Nanobody variants against a DUF4259 domain-containing protein

A phenylalanine projecting from a helix marked the modelled binding site on the target, a DUF4259 domain-containing protein from Gammaproteobacteria. All structures and changes in binding described here came from computer prediction, and none was measured in an experiment.

Target sequence: MAMGTWSFGNFDNDDAADHIAEIGQQLIGQIKEIIANDSKLEPDEPESAIVLCNMEILCCLVDGIKTRDVFLPLGPLPTGDTVKQWKEKYLTIWDSYIDGLAPDKEYKQLRRQIISETFDRFLFLVSYRESA

Starting nanobody, numbered sequentially along the chain: QVQLQESGGGLEQPGGSLRLSCATSGVDLDGAATGWYRQAPGKQRELVATFTTEDYISYADFVEGRFTISRDNAKNTVYLQMNGLRPEDTAVYYCHALLMDLDTWTLDDYWGQGTQVTVSS

Predicted complex (target, then binder):
């Protein structure tokens, strides 16, 4: 395996590993940049949606790209503690602003559930990588 | 093969208690995220409680401190202690597990068949 290829799939080589790591780091970088700015996390700001979209995309990449005996190389992931802090900050801001947008009660409840699930799935992913 | 089987549902009066159990096989609970969902007729499945990591448990707002998720790794069982039951808690309760598949390194979701909880008014 000194040749940088270890199986037949599109992601079973060093060039593909470098490529997906770059994509992973771009997605994570956007999350970090947006979360660092409280005003971008207000529910009616488009950047608040990007945080959730990128976490879901990262999980989908792991879920959908099968590699042989190798964890998908997304580059450095945030720690579990960091994702917990992101969730707390995100939901604190979301909770304080959402009623000003006059949401349906059912929408508010289900949306909060989806936000929480999105963070928790990503938390599981990064925490599993930490313990491995 | 991963299998989840719920038990402990039944009929209860308002203010009563039930303890739901989810027997698991083919699962290393230390390496899994687990949770409970519920679904009433004509409604969408609702998240009730999650045990995502050893240090992280989360509850839906409607739980209001009445339910407690826990697990016993020696018995391969996840629990939901339900206190202060209300008629609106009437639903089928489902056990959920999220695992990392160690052959493909993908995230896999597993669901039990559900157990009925009915709280009479």
């Amino acid at each position: 395996m000194a040749m940088g290829t270890w199986s037949f799939g599109n992601f079973d080589n060093d060039d593909a590993a470098d490529h997906i790591a770059e994509i992973g780091q771009q997605l994570i970088g956007q999350i970090k940049e947006i979360i660092a700015n409280d005003s971008k996390l207000e529910p009616d700001e488009p950047e608040s949606a990007i945080v959730l979209c990128n976490m879901e995309i990262l999980c989908c990449l792991v879920d959908g790209i099968k590699t042989r005996d190798v964890f998908l190389p997304l580059g450095p992931l945030p720690t579990g503690d960091t994702v917990k802090q992101w969730k707390e900050k995100y939901l604190t801001i979301w909770d304080s602003y959402i009623d000003g947008l006059a949401p349906d009660k059912e929408y508010k409840q289900l949306r909060r559930q989806i936000i929480s699930e999105t963070f928790d799935r990503f938390l599981f992913l990064v925490s599993y990588r930490e313990s491995a | 093969q991963v299998q989840l089987q719920e038990s402990g549902g039944g009929l209860e009066q308002p203010g009563g208690s039930l303890r739901l159990s989810c027997a698991t096989s083919g699962v290393d609970l230390d390496g899994a995220a687990t949770g409970w969902y519920r679904q009433a007729p004509g409604k969408q499945r609702e998240l009730v409680a999650t045990f995502t990591t050893e240090d992280y448990i989360s509850y839906a707002d409607f739980v209001e401190g009445r339910f407690t998720i826990s697990r016993d790794n020696a018995k391969n069982t996840v629990y939901l202690q339900m206190n202060g039951l209300r008629p609106e808690d009437t639903a089928v309760y489902y056990c959920h597990a999220l695992l990392m598949d160690l052959d493909t390194w993908t995230l896999d979701d597993y669901w039990g068949q559900g157990t009925q909880v009915t709280v009479s008014s």

That phenylalanine, target F124, was surrounded by binder A33 from CDR1, T52 from CDR2, and L98 and L107 from CDR3. The nanobody's framework lay along the same helix, from target Q109 to E117. Each variant was made from the current lead, initially the starting design.

1. The first variant swapped A to S at position 33 and L to M at position 107. Binder A33 had rested on target F124, and L107 on target C59, R121 and F124. Predicted affinity was much lower, and the starting design remained the lead. No reliable pose emerged. A hydroxyl beside the aromatic ring, or the loss of leucine's branched shape, may have spoiled the fit.

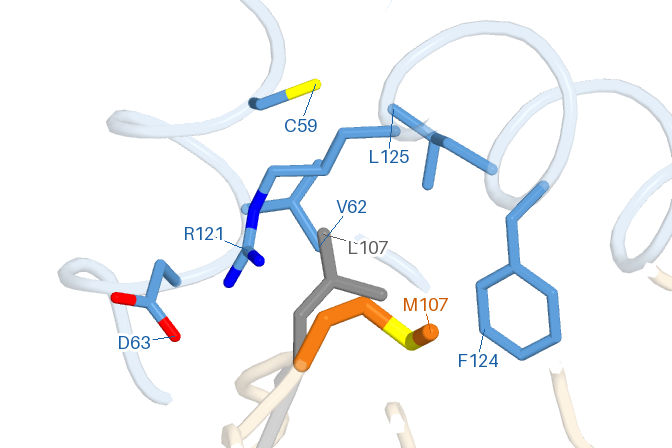
L to M at position 107 is overlaid on the earlier pose near target C59, R121 and F124, with the old side chain gray, the new one orange and target residues blue. Throughout, dashed lines are the polar contacts of just the one model drawn; the text goes by what most predictions agree on, which may be fewer bonds.

2. Y to R at position 56 was paired with L to Q at position 107. In CDR2, Y56 had lain against target K84 and L123 and hydrogen-bonded to K87, while binder L107 met target C59, R121 and F124. The modelled interface deteriorated sharply, and the nanobody could not be placed with confidence. Arginine may have been repelled by the lysines, and glutamine was probably too polar to replace leucine.

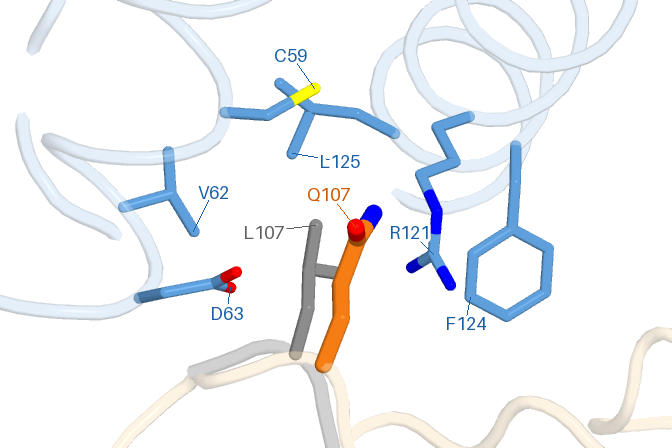
L to Q at position 107 is shown among target C59, D63, R121 and F124.

3. Adjacent CDR3 residues changed, L to V at position 98 and L to T at position 99. L98 had pressed against target R121 and F124, whereas L99 only grazed F124. Predicted affinity was higher, and this variant became the current lead. V98 kept the contact with F124 but lost R121, and T99 stayed peripheral. The contacts did not explain the gain, which could not be assigned to either swap alone.

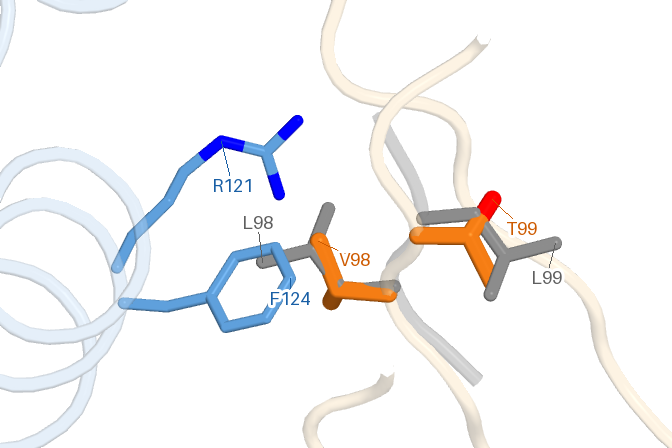
L to V at position 98 and L to T at position 99 appear beside target R121 and F124.

4. Next came S to G at position 58 and V to R at position 98. In CDR2, S58 had brushed target K87 and D120, and binder V98 had sat against target F124. Predicted affinity fell far below the lead's, with no dependable pose. The likelier cause was a long, positive side chain crowded between the target's ring and its R121, though glycine may also have loosened CDR2.

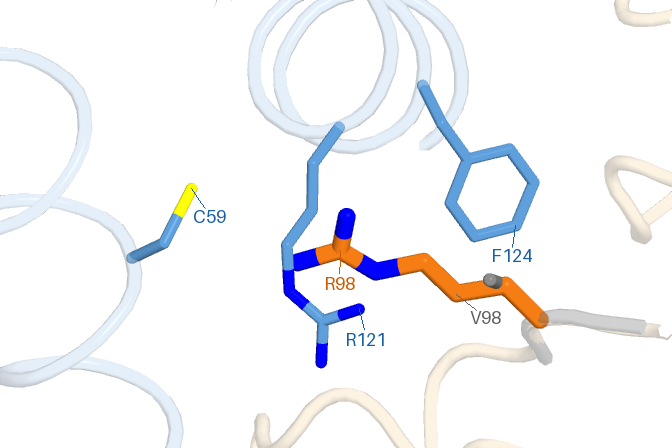
V to R at position 98 is overlaid on the earlier pose, with target C59, R121 and F124.

5. This variant carried A to E at position 32 and T to D at position 53. Both old residues had made only glancing contact, A32 with target F124 and T53 with target K84, L123 and S127. The modelled interface deteriorated greatly. E32 still skimmed F124, D53 no longer reached L123, and binder T52 lost its packing against F124. The added charges may have shifted the loops enough to draw T52 off the ring.

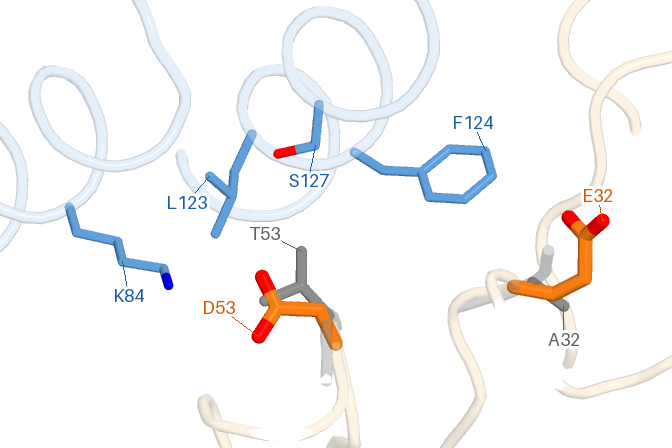
T to D at position 53 and A to E at position 32 are shown with target K84, L123, F124 and S127.

6. Within CDR2, D to S at position 55 accompanied S to T at position 58. D55 had been just within reach of target K84, and S58 of target K87 and D120. The result was much lower predicted affinity. Those faint contacts persisted, but binder R45 lost a backbone hydrogen bond to target Q113, and binder W105 came away from target V70. Removing a negative charge near the lysines may have mattered, although the local contacts offered no clear explanation.

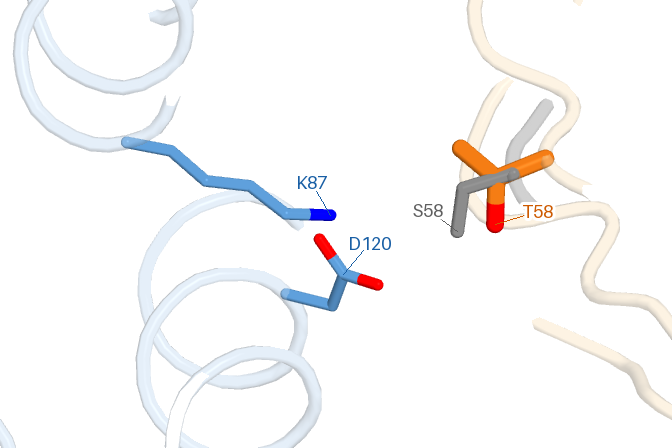
S to T at position 58 is drawn next to target K87 and D120.

7. The swaps were T to E at position 52 and T to I at position 53. T52 had nestled against target D120, L123 and F124, with T53 at the fringe of target K84, L123 and S127. The modelled interface deteriorated severely, leaving the pose uncertain. Glutamate plausibly needed more room than threonine and brought a like charge close to D120, though isoleucine could have contributed.

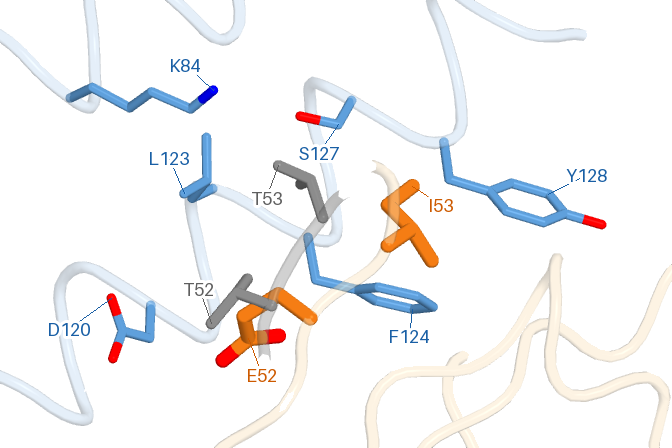
T to E at position 52 and T to I at position 53 appear with target K84, D120, L123 and F124.

8. In CDR3, L to Q at position 102 joined L to E at position 107. L102 had leaned on target Y128. In the current lead, L107 contacted target R121, F124 and L125 and made a backbone hydrogen bond to D63. Predicted affinity was far lower, and no trustworthy pose was found. Although R121 offered an opposite charge, burying a carboxylate among hydrophobic side chains probably cost more than it returned.

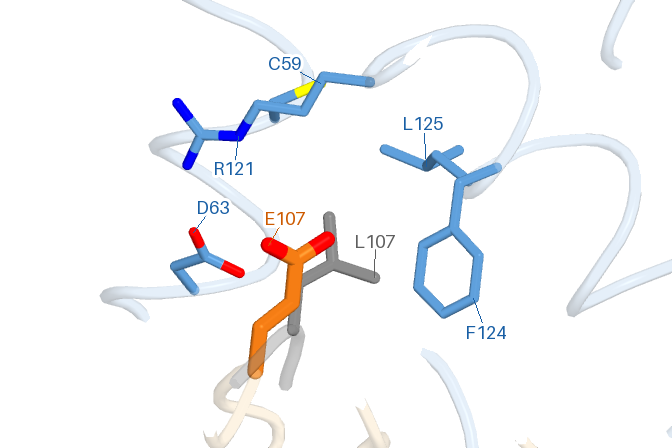
L to E at position 107 is shown among target D63, R121, F124 and L125.

9. G to F at position 31 was combined with T to E at position 99. G31 had lightly touched target F124 and Y128, and T99 had skimmed F124. A large deterioration of the modelled interface followed. Neither new side chain gained a firm contact, while binder T52 lost its packing on target L123 and F124, and binder Q44 left target L110. Extra bulk or charge at the rim may have tilted the whole nanobody.

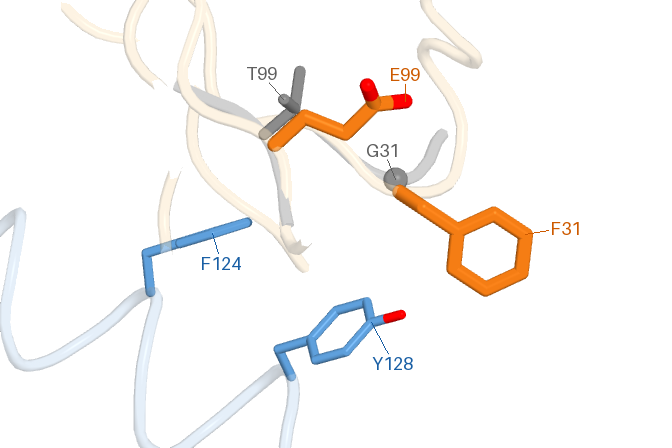
G to F at position 31 and T to E at position 99 are drawn with target F124 and Y128.

10. This variant swapped S to G at position 58 and L to F at position 107. S58 had only brushed target K87 and D120, whereas L107 lay against target R121, F124 and L125, with a backbone hydrogen bond to D63. Predicted affinity dropped steeply, and the binding pose was unresolved. Phenylalanine, like methionine earlier, was hydrophobic, suggesting that shape also mattered here, but neither was tested alone.

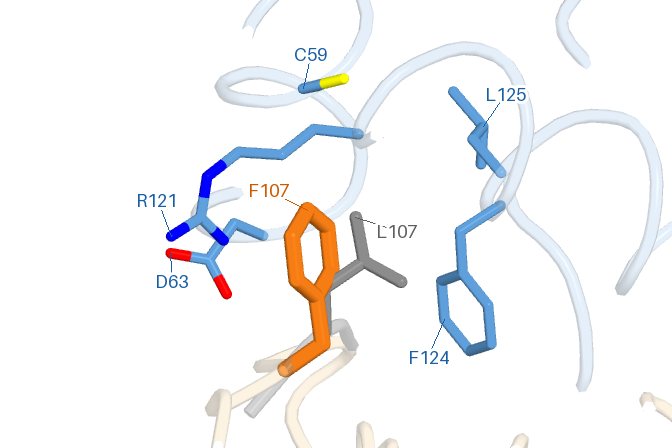
L to F at position 107 appears amid target C59, R121, F124 and L125.

11. Y to R at position 56 returned, now with L to N at position 102. Y56 had contacted target K84, K87 and L123, hydrogen-bonding to K87, and L102 had rested on target Y128. The modelled interface was far poorer than the lead's, with no convincing pose. Both variants containing R56 fared badly, consistent with repulsion from the target's lysines.

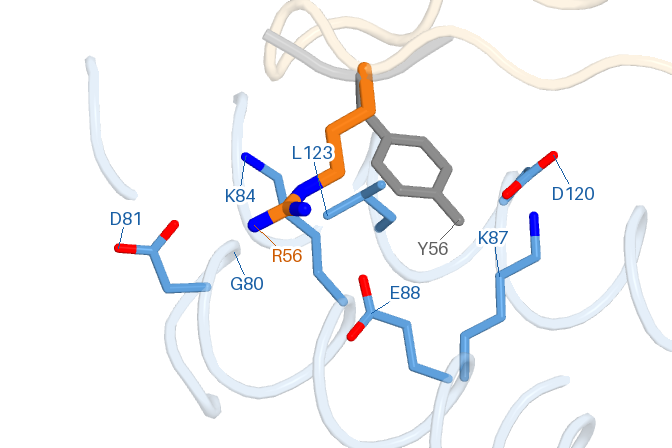
Y to R at position 56 is overlaid on the earlier pose near target K84, K87 and L123.

12. CDR2 received T to S at position 53 and Y to G at position 56. T53 had grazed target K84, L123 and S127, while Y56 lay across target K84, K87 and L123. Predicted affinity was much lower, and new contacts could not be read reliably. Glycine removed both the ring and its hydrogen bond to K87, probably a greater loss than threonine's methyl group.

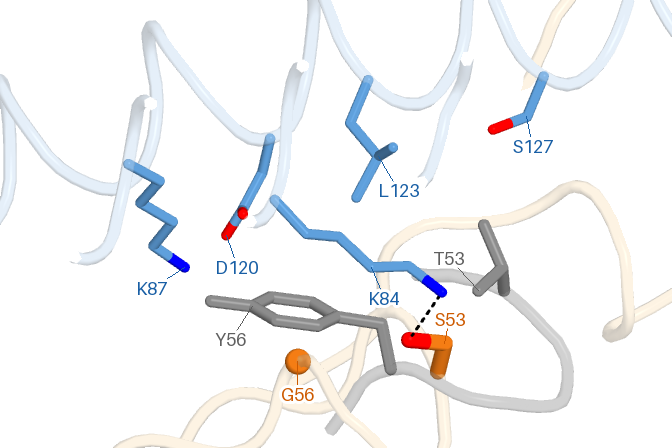
Y to G at position 56 and T to S at position 53 are shown with target K84, K87, L123 and S127.

13. T to V at position 99 came with D to N at position 109. T99 had scarcely met target F124, and D109 had formed a salt bridge with target R121. The modelled interface deteriorated heavily, and no pose could be trusted. Both swaps roughly preserved shape, so the loss of the charge that paired with R121 was the likelier cause.

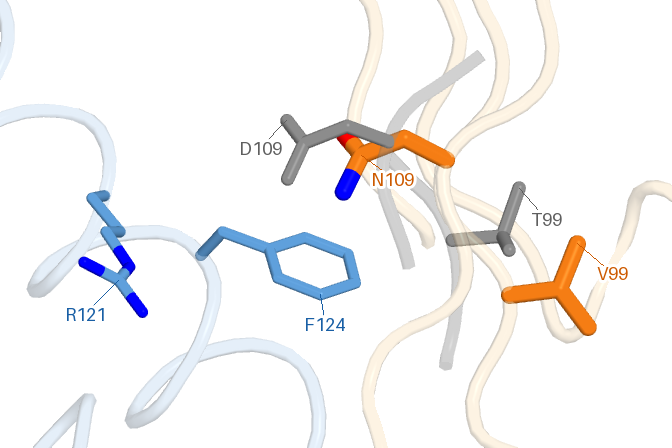
D to N at position 109 and T to V at position 99 appear beside target R121 and F124.

14. The next swaps were A to V at position 33 and T to L at position 53. A33 had sat against target F124, and T53 loosely bordered target K84, L123 and S127. Predicted affinity came out far lower, without a settled pose. Both replacements were larger, and the space beside F124 may have admitted little more than alanine's methyl group.

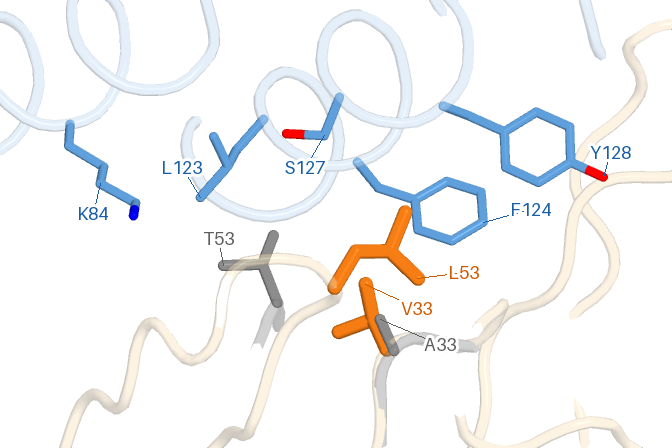
T to L at position 53 and A to V at position 33 are drawn with target K84, L123, F124 and S127.

15. V to L at position 98 restored the starting residue, alongside L to P at position 102. V98 had contacted target F124, and L102 target Y128. The modelled interface improved, making this variant the current lead. L98 again reached target R121 as well as F124, while P102 only grazed Y128. The longer side chain may have filled the space better, or proline may have stiffened CDR3 in a useful shape. Their effects were not separated.

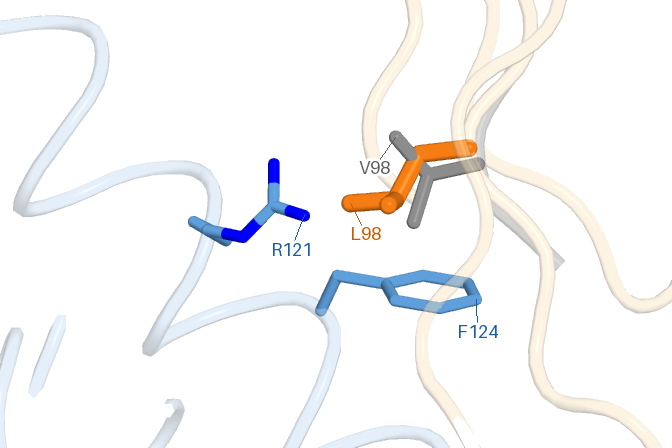
V to L at position 98 is shown against target R121 and F124.

16. A to R at position 33 was paired with L to R at position 98. A33 had touched target F124, and L98 both target R121 and F124. Predicted affinity was much lower, and the lead stood. The nanobody had no reliable placement, probably because the arginines crowded the ring and brought positive charge near R121.

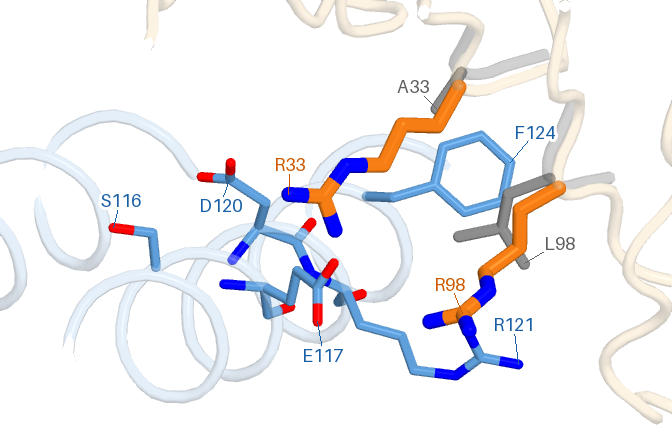
L to R at position 98 and A to R at position 33 are overlaid on the earlier pose with target E117, D120, R121 and F124.

The best design was variant 15, with a confidently modelled interface and far higher predicted affinity than the start. It retained L to T at position 99 and L to P at position 102, both at the margin of the interface.

Final sequence: QVQLQESGGGLEQPGGSLRLSCATSGVDLDGAATGWYRQAPGKQRELVATFTTEDYISYADFVEGRFTISRDNAKNTVYLQMNGLRPEDTAVYYCHALTMDPDTWTLDDYWGQGTQVTVSS

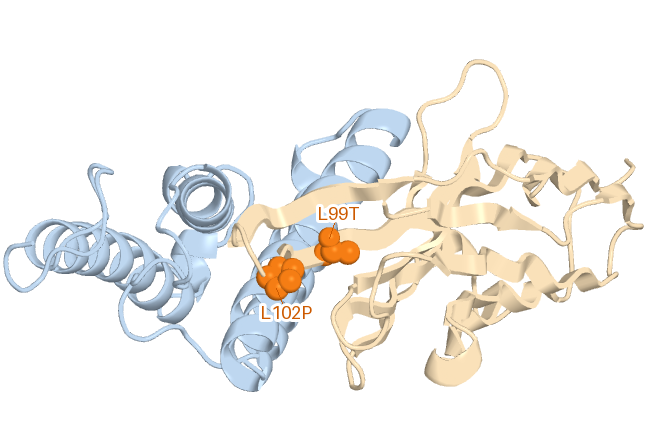
The final complex is shown with the target pale blue, the binder pale orange and the side chains that differ from the start as orange spheres.

Because swaps always came in pairs, preferences at single positions remained inferences. The predictions favored a close, uncharged fit around target F124, with small A33 and T52, leucine or valine at binder position 98, and leucine at 107. They also favored tyrosine at 56 against target K84, K87 and L123, and a negative charge at 109 facing target R121.

Other contacts in the final model came from residues that were never varied. Binder M100 and W105 covered target Y128, with W105 also reaching target V70 and F71. In the framework, Y37 hydrogen-bonded to target E117, E46 to target Q109, and R45 and L47 through backbone bonds to target Q113, while D61 formed a salt bridge with target R112.

The predictions disfavored charge or excess bulk around target F124, arginine facing the target's lysines, and every replacement tried for binder L107. Even swaps at lightly touching positions could come with lost contacts elsewhere, so the favored changes at the margin were those that left the packing on F124 intact.